The surface that this nanobody covered on its target, a DNA-binding ferritin-like protein (Dps family) from Actinomycetes, was built mostly from helices, with a few loop residues alongside. It mixed acidic and basic side chains with aliphatic and aromatic ones, and it included several glycines.

The target sequence was: MSALIEKVVGDIGEKKRWQQYRARVRELPPGHRTAVEALERYLLRRGAITEGGVLVDLHEELVGTFEQAASRGTPIGEVVGADPVRFAEVLLGGYAAGEWIAGERQRLVAAFAAAQAQDGAAS

The starting nanobody was: EVQLQASGGGLVQAGGSLRLSCAASRSIDLIYLDGWYRQAPGKQRELVASINPRGYTNYPDSVKGRFAISRDNAENTVYLQMNSLKPEDTAVYYCNTIAAAFREFWGQGTQVTVSS

The two are predicted to dock like this:
């Protein structure tokens, strides 16, 4: 867990904000804290965000959402719905640059088309 | 029942601008993402802009630098400013809001037609 975050969160300001985020998570009610920790694990291992500032912004929104829910008495199921994976992916989608990822996917597809043409010509 | 009303479409010459509006009938609690989509005849619906509660925006390369999404929370309205319009931007444009418990709200489409 910490090794993943150290790979992405580099500058001292980002590291300070991350520590503040972790402190906010610890102050949540137990059920909300468990939910945020599980979502954090999923989001970090998903690996879609490579910029430390964006990663911290995502997690600050995550904990803020659960803080607001806790203050209003909103049950965890009402926050995430029946599908916590979908919740995590919608949250991630607001932060991950879809066009950046689509561009990299297109680059990979184009590279394989070129490689296959070279392989066919050599065969 | 929350309803989204999309408006601001119309006919415009290439190079022109339009501003689309998507007004909610009342405030929506715990918004996760707002978006604008478009669908041209014979094509699949595609995302053209999204904005999250922290102000992060995302755009496909086809519109990046020309389109800008914004949200006015006081008016429960999401906007799409479309500049430097091209004939290939011709489509029906739809707005969408995703909120807590995965309530998804969709506006009815508004036609944008860009003449050459």
């Amino acid at each position: 867990m910490s090794a993943l975050i150290e790979k992405v969160v580099g500058d001292i300001g980002e590291k300070k904000r991350w520590q503040q985020y972790r402190a906010r998570v610890r102050e949540l009610p137990p059920g909300h804290r468990t939910a945020v920790e599980a979502l954090e694990r999923y989001l970090l291992r998903r690996g879609a965000i490579t910029e430390g500032g964006v990663l911290v912004d995502l997690h600050e929104e995550l904990v803020g959402t659960f803080e607001q829910a806790a203050s209003r008495g909103t049950p965890i199921g009402e926050v995430v719905g029946a599908d916590p994976v979908r919740f995590a992916e919608v949250l991630l989608g607001g932060y991950a640059a879809g066009e950046w990822i689509a561009g990299e996917r297109q680059r990979l597809v184009a590279a394989f088309a070129a490689a296959q043409a070279q392989d066919g010509a050599a065969s | 029942e929350v309803q989204l009303q999309a408006s601001g479409g119309g006919l415009v010459q290439a190079g022109g601008s339009l501003r689309l509006s998507c007004a909610a009938s009342r405030s929506i609690d715990l918004i996760y993402l707002d978006g604008w989509y478009r669908q041209a005849p014979g094509k699949q619906r595609e995302l053209v802009a999204s904005i999250n509660p922290r102000g992060y925006t995302n755009y496909p390369d086809s519109v990046k630098g020309r389109f800008a999404i914004s949200r006015d929370n006081a008016e429960n309205t999401v906007y799409l400013q479309m500049n430097s319009l091209k004939p290939e931007d011709t489509a029906v444009y739809y707005c969408n809001t995703i909120a807590a418990a995965f309530r998804e709200f969709w506006g009815q489409g508004t036609q944008v037609t860009v003449s050459s």

Every structure and every shift in binding described here came from prediction, not measurement. Residues are numbered sequentially along each chain, without an antibody numbering scheme. All mutations were in the binder, and each candidate was built from and compared with the working design, meaning the best one up to that point.

Y32F/R54L likely disfavored complex formation, according to the prediction. It removed a hydroxyl in CDR1 and replaced a positive charge in CDR2 with a hydrophobic side chain. Neither this candidate nor the starting nanobody could be placed reliably on the target, so contacts could not explain the decline. The start remained the working design.

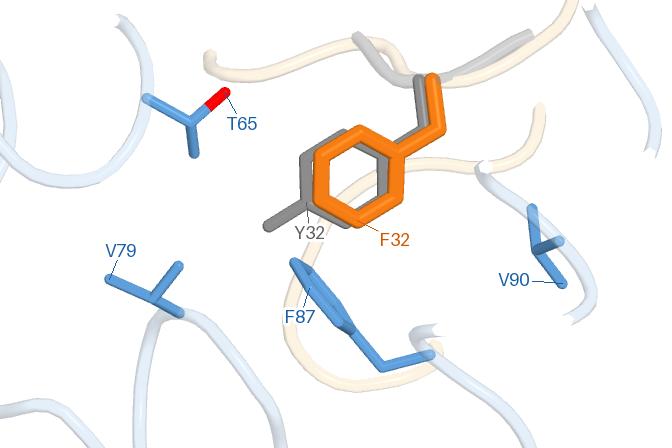
Y32F is shown near target T65, V79, F87 and V90, with the old side chain in gray, the new one in orange and target residues in blue. Dashes in these pictures mark polar contacts in a single prediction; the text follows the consensus of the predictions, so the two can differ.

What was modeled next was A101N/F102Y, and it appeared to impair binding. These neighboring CDR3 positions both became more polar, gaining an amide and a hydroxyl. Such groups are costly to bury without hydrogen-bond partners, but the binding geometry was too uncertain to show whether that applied here.

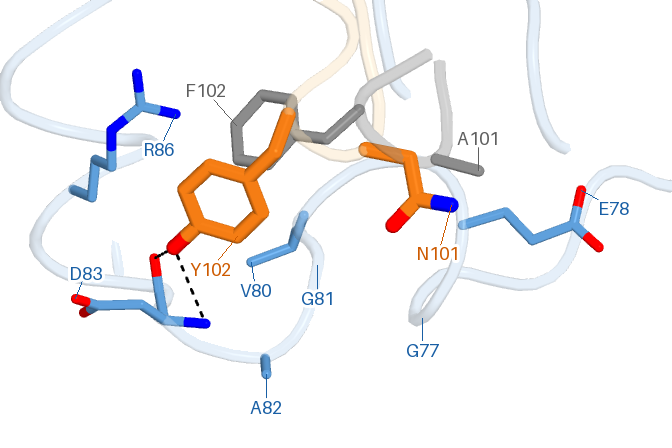
A101N and F102Y are shown with target residues including E78, V80, D83 and R86.

For N58K/E104S, the model expected binding to hold about level. This candidate did settle into a defined position. In CDR2, K58 formed a salt bridge with target E99 and hydrogen bonds to the backbone of target G93 and A96, while S104 in CDR3 made no lasting contact. Attractive as the lysine's interactions looked, the pair brought no net gain and was set aside.

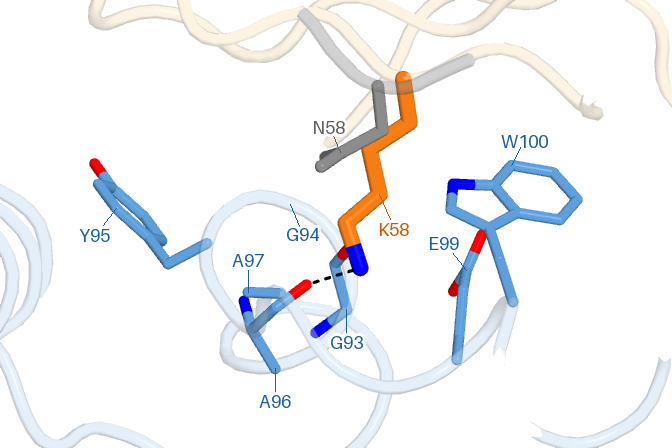
N58K is shown beside target residues including G93, A96 and E99.

The binder bearing Y56I/A101L underperformed the working design in the prediction. An aromatic ring in CDR2 gave way to a branched aliphatic side chain, and a small CDR3 residue became bulkier. With no dependable picture of the complex, the loss could not be traced to either mutation.

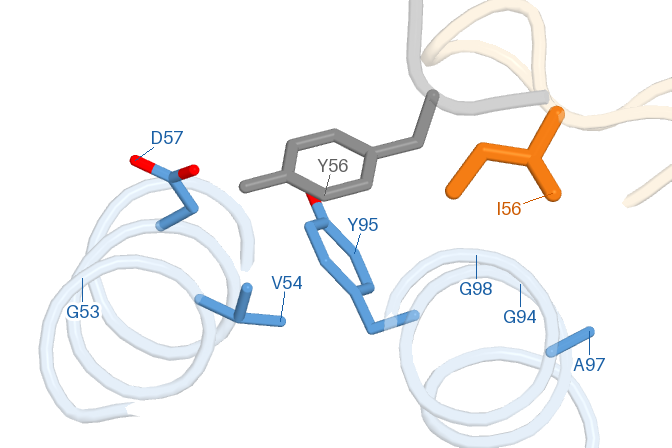
Y56I is shown with target residues including V54, D57 and Y95.

Looking at Y56F/E104D, the computed verdict on binding was unfavorable. Both mutations were conservative: binder position 56 kept its ring but lost its hydroxyl, and position 104 kept its charge on a shorter side chain. The binder's placement was again unresolved, leaving the cause open.

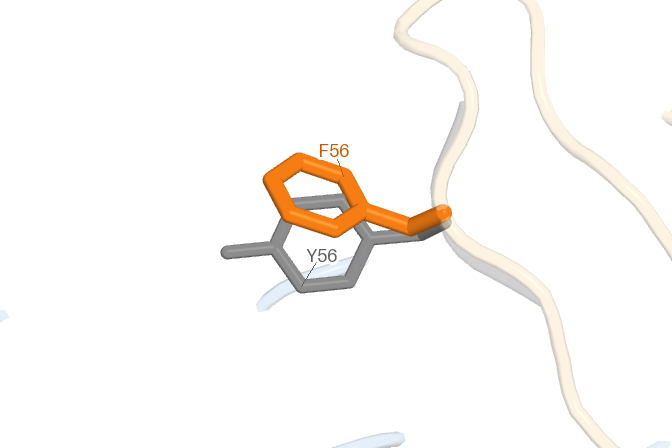
Y56F is shown with the old binder laid onto the new pose, where no target residue lay close enough to be drawn.

Incorporating P53I/N58H was predicted to leave affinity about where it was. Within CDR2, isoleucine replaced a backbone-constraining proline, and an imidazole ring replaced an amide. No trustworthy contacts emerged for either residue, and neither mutation was kept.

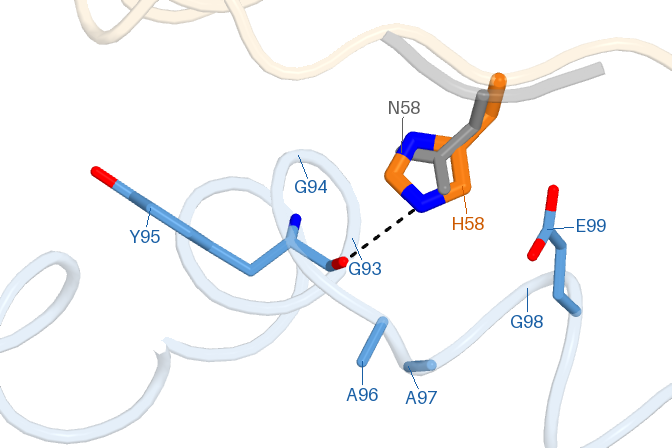
N58H is shown against the target stretch from G93 to E99.

A101S/F102Y likely worked against formation of the modeled complex. Like A101N/F102Y, it added polarity to CDR3 and gave no reliable binding geometry. The shared tyrosine was a natural suspect, but binder position 101 lost its alanine both times, so the effects could not be separated.

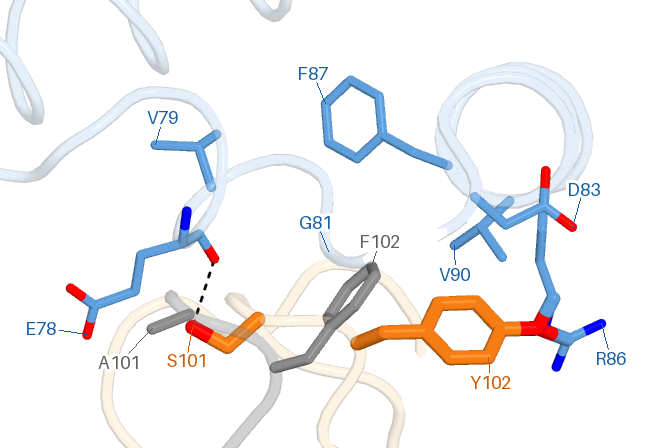
A101S and F102Y are shown near target residues including E78, V79, R86 and F87.

The next candidate modeled was R54S/N58V, which appeared to leave binding largely unaffected. Here CDR2 could be located on the target, with S54 hydrogen-bonding to target Y95 and V58 resting against target A96. A better-defined complex once more brought no predicted advantage, and the working design stayed as it was.

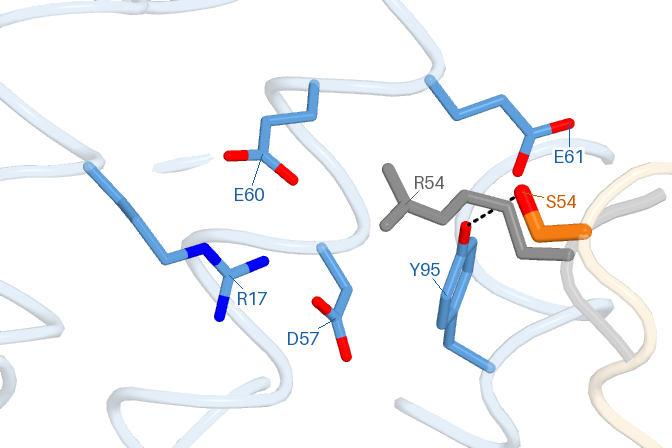
R54S is shown with target R17, D57, E60, E61 and Y95.

For Y56V, the model expected binding to fall. This lone mutation exchanged the CDR2 tyrosine for a small branched side chain, and no contacts could be assigned with confidence. Together with the isoleucine and phenylalanine candidates, it suggested that the position preferred tyrosine, perhaps for its combination of ring and hydroxyl.

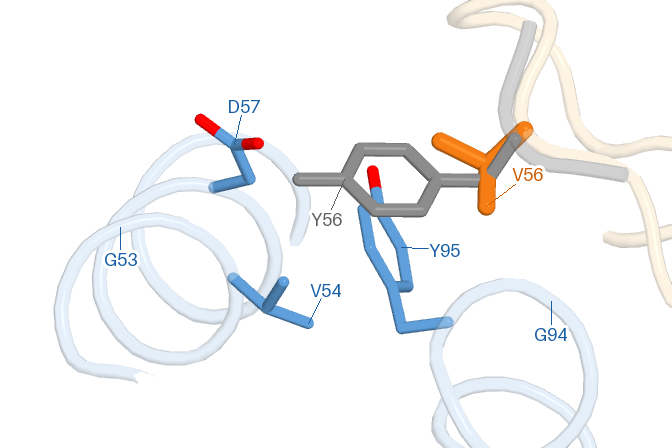
Y56V is shown with target G53, V54, D57, G94 and Y95.

The binder bearing L30F/A100G outperformed the working design in predicted binding. Where the start had no settled orientation, this candidate laid F30 of CDR1 against target T65, Q68, A69, T74 and V79. G100 in CDR3 only grazed target E78 and V79. A broad, flat ring plausibly suited the methyl and methylene groups of this patch, and glycine may have left it room, although this comparison could not divide the credit. Both mutations entered the working design.

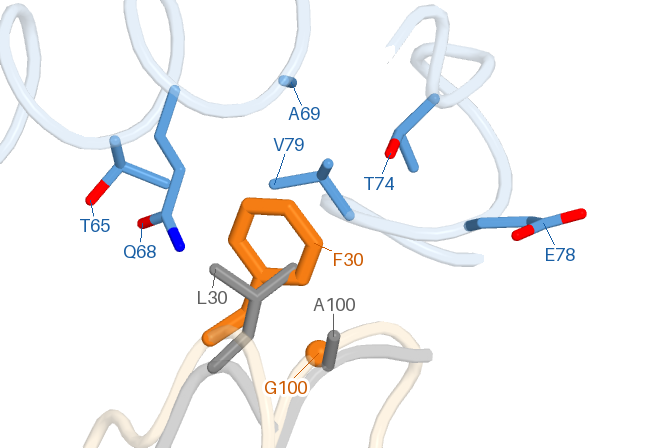
L30F and A100G are shown with target T65, Q68, A69, T74, E78 and V79.

For D29N/F30L, the predicted verdict was strongly unfavorable. In the working design, binder D29 formed a salt bridge with target R72, next to the patch covered by F30. Neutralizing that charge and restoring leucine left the binder without a reliable placement. G100 was still present, so the glycine was evidently not enough to hold the arrangement through these changes.

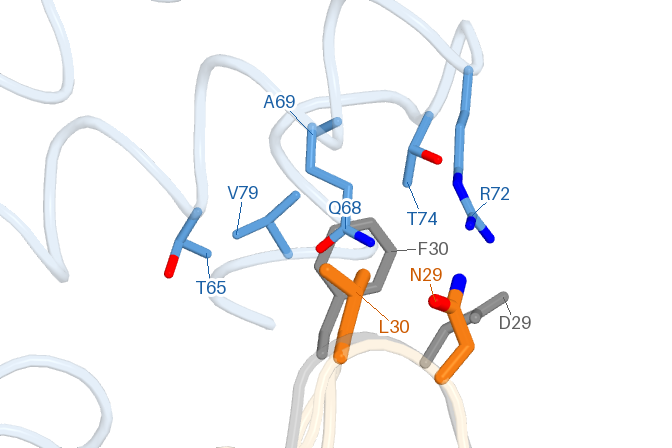
D29N and F30L are shown with target T65, Q68, A69, R72, T74 and V79.

Incorporating F30I was predicted to reduce affinity sharply. The phenylalanine had lain across the patch around target Q68, A69 and T74, whereas the isoleucine candidate had no well-defined complex. Because nothing else changed, this result isolated binder position 30. Hydrophobicity alone seemed insufficient there, and the reach and flat shape of the ring probably mattered. F30 stayed.

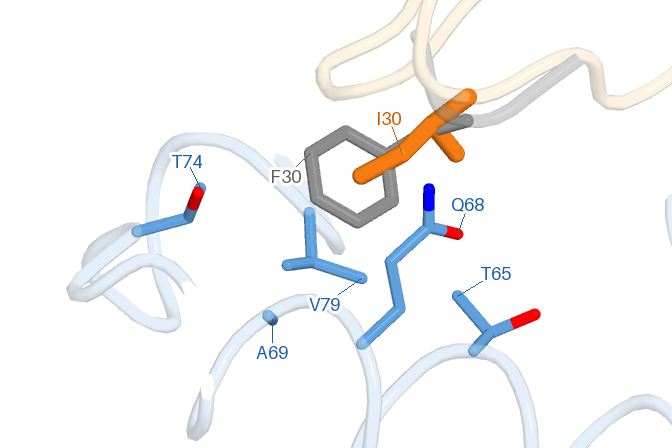
F30I is shown with target T65, Q68, A69, T74 and V79.

Y32L likely favored complex formation, and by a large predicted margin. The CDR1 tyrosine had leaned on target F87 and V90 while hydrogen-bonding to the backbone of target V79. Leucine kept the nonpolar contacts and gave up that bond, and a backbone hydrogen bond between binder A101 and target E78 disappeared as well.

The contacts alone therefore did not explain the gain. One inference was that leucine fitted this hydrophobic spot more comfortably than a rigid aromatic ring. That reading was compatible with the earlier decline of Y32F/R54L, which kept the ring without its hydroxyl, though that candidate differed elsewhere too. L32 was carried forward.

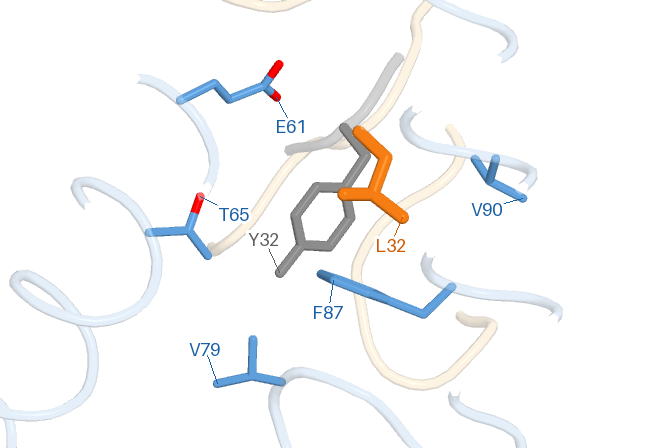
Y32L is shown with target E61, T65, V79, F87 and V90.

What was modeled in the next case was D34S/F102L, and it appeared to enhance binding. Position 34 in CDR1 had no persistent contact with the target as either aspartate or serine. In CDR3, F102 had lain against target D83 and R86, whereas L102 met target R86 and F87. Binder I98 also gained contact with target V90, and the backbone hydrogen bond between binder A101 and target E78 returned.

Leucine may have let the loop settle closer to the hydrophobic surface, while removing the aspartate's charge could have helped indirectly. Neither mutation was tested alone, and both joined the working design.

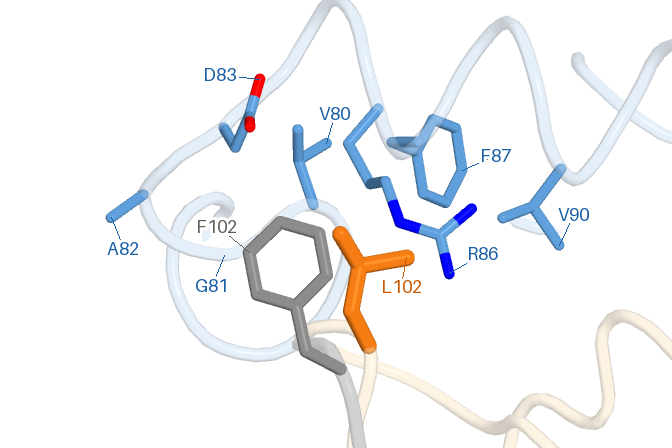
F102L is shown with target residues including D83, R86, F87 and V90.

For R54N, the model expected binding to stay about the same. Binder R54 had formed salt bridges with target D57 and E60 and lain against D57, E61 and Y95, but it also sat near the positive charge of target R17. Asparagine instead hydrogen-bonded to target Y95 and the backbone of D57, while still resting on Y95. These bonds, along with relief from repulsion, may have offset the lost salt bridges. The working design kept its arginine.

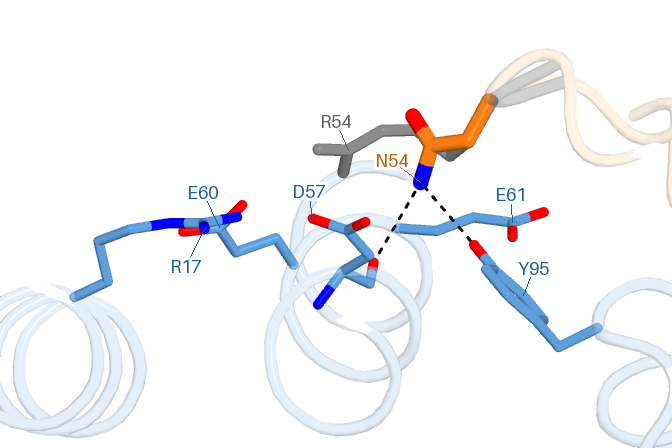
R54N is shown with target R17, D57, E60, E61 and Y95.

The binder bearing D29Q/F30S fell far short of the working design in the prediction. Q29 merely brushed target R72, where aspartate had made a salt bridge, and S30 kept none of the ring's steady contacts with target Q68, A69 and T74. Binder R54 also lost its packing against target E61. Given the F30I result, losing the ring was probably a major cause, and the separate value of the salt bridge remained unknown.

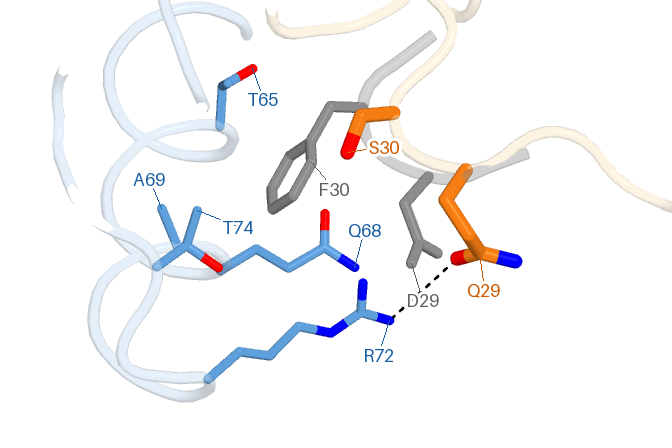
D29Q and F30S are shown with target T65, Q68, A69, R72 and T74.

Looking at N52Y, the computed verdict was heavily unfavorable. The CDR2 asparagine had nestled against target G94 and Y95, with a hydrogen bond to the G94 backbone. Tyrosine reached target E61, L91 and G94 and hydrogen-bonded to the backbone of L91, G94 and Y95. Binder S50 gained packing and a hydrogen bond at target G94, and the backbone of binder R54 bonded to target E61.

There were losses too: binder L32 no longer touched target V90, and binder P53 left target E61, although R54 escaped the nearby charge of target R17. The larger side chain may have shifted the binder out of a better fit, at a cost that its new contacts could not repay. N52 was retained.

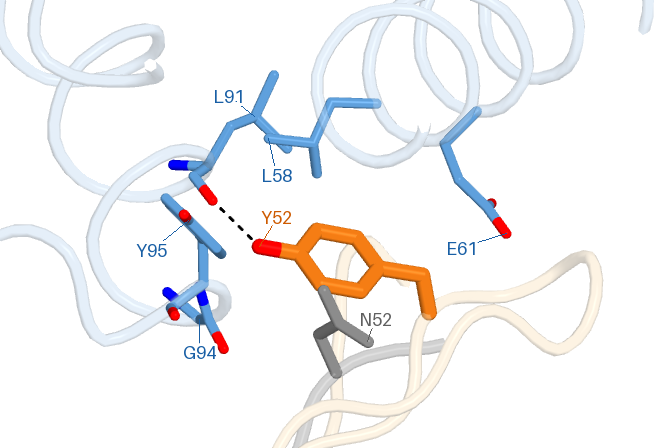
N52Y is shown with target L58, E61, L91, G94 and Y95.

Incorporating N52S/G100W was expected to reduce affinity. S52 still touched target Y95 but lacked the asparagine's hydrogen bond and packing at G94. W100 spread over target T65, Q68, A69, T74 and V79, much of which binder F30 had occupied. F30 in turn lost target A69 and T74 and moved against R72, whose salt bridge with binder D29 broke. Binder L33 gained contacts with target V90 and G93. The rings appeared to compete for one patch, though the serine could also have contributed to the decline, and the pair was not kept.

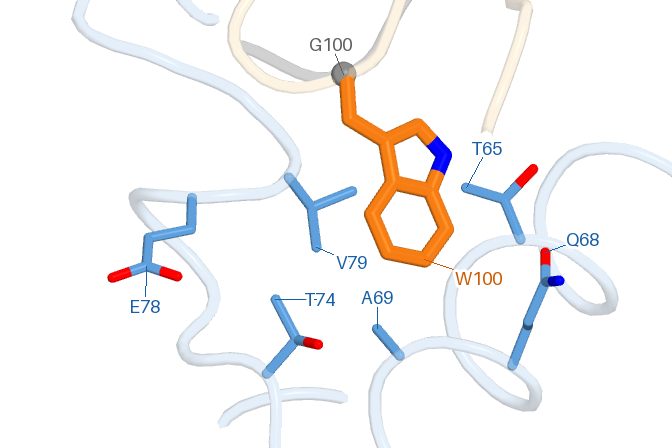
G100W is shown with target T65, Q68, A69, T74, E78 and V79.

The best design overall carried L30F/Y32L/D34S/A100G/F102L. It had a confidently modeled interface and ranked far above the start in predicted binding.

Its sequence was: EVQLQASGGGLVQAGGSLRLSCAASRSIDFILLSGWYRQAPGKQRELVASINPRGYTNYPDSVKGRFAISRDNAENTVYLQMNSLKPEDTAVYYCNTIAGALREFWGQGTQVTVSS

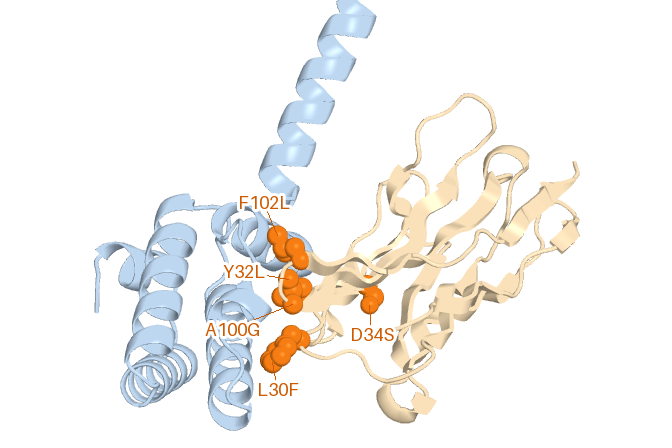
The whole final complex is shown with the target in pale blue, the binder in pale orange and the side chains that differ from the start as orange spheres.

Taken together, the predictions favored phenylalanine at binder position 30, covering target Q68, A69 and T74, and leucine at position 32, against target F87 and V90. Single mutations supported both choices. With less direct evidence, they favored an acidic residue at binder position 29 facing target R72, a small residue at 100, and leucine at 102 together with serine at 34. The rest of CDR3 extended the modeled interface, with I98 on target V90, the A101 backbone bonded to that of target E78 and V79, and E104 paired with target R86.

In CDR2, the predictions favored a compact asparagine at 52, bonded to the backbone of target G94, and tyrosine at 56, which in the final complex touched target V54 and Y95 and hydrogen-bonded to D57. Binder positions 53, 54 and 58 seemed more tolerant, while the salt bridge from framework K64 to target E99 went untested. The changes to avoid were loss of the ring at 30, replacement of the tyrosine at 56 and added bulk at 52. On the evidence of paired mutations only, the predictions also disfavored a large ring at 100 and more polar side chains at 101 and 102.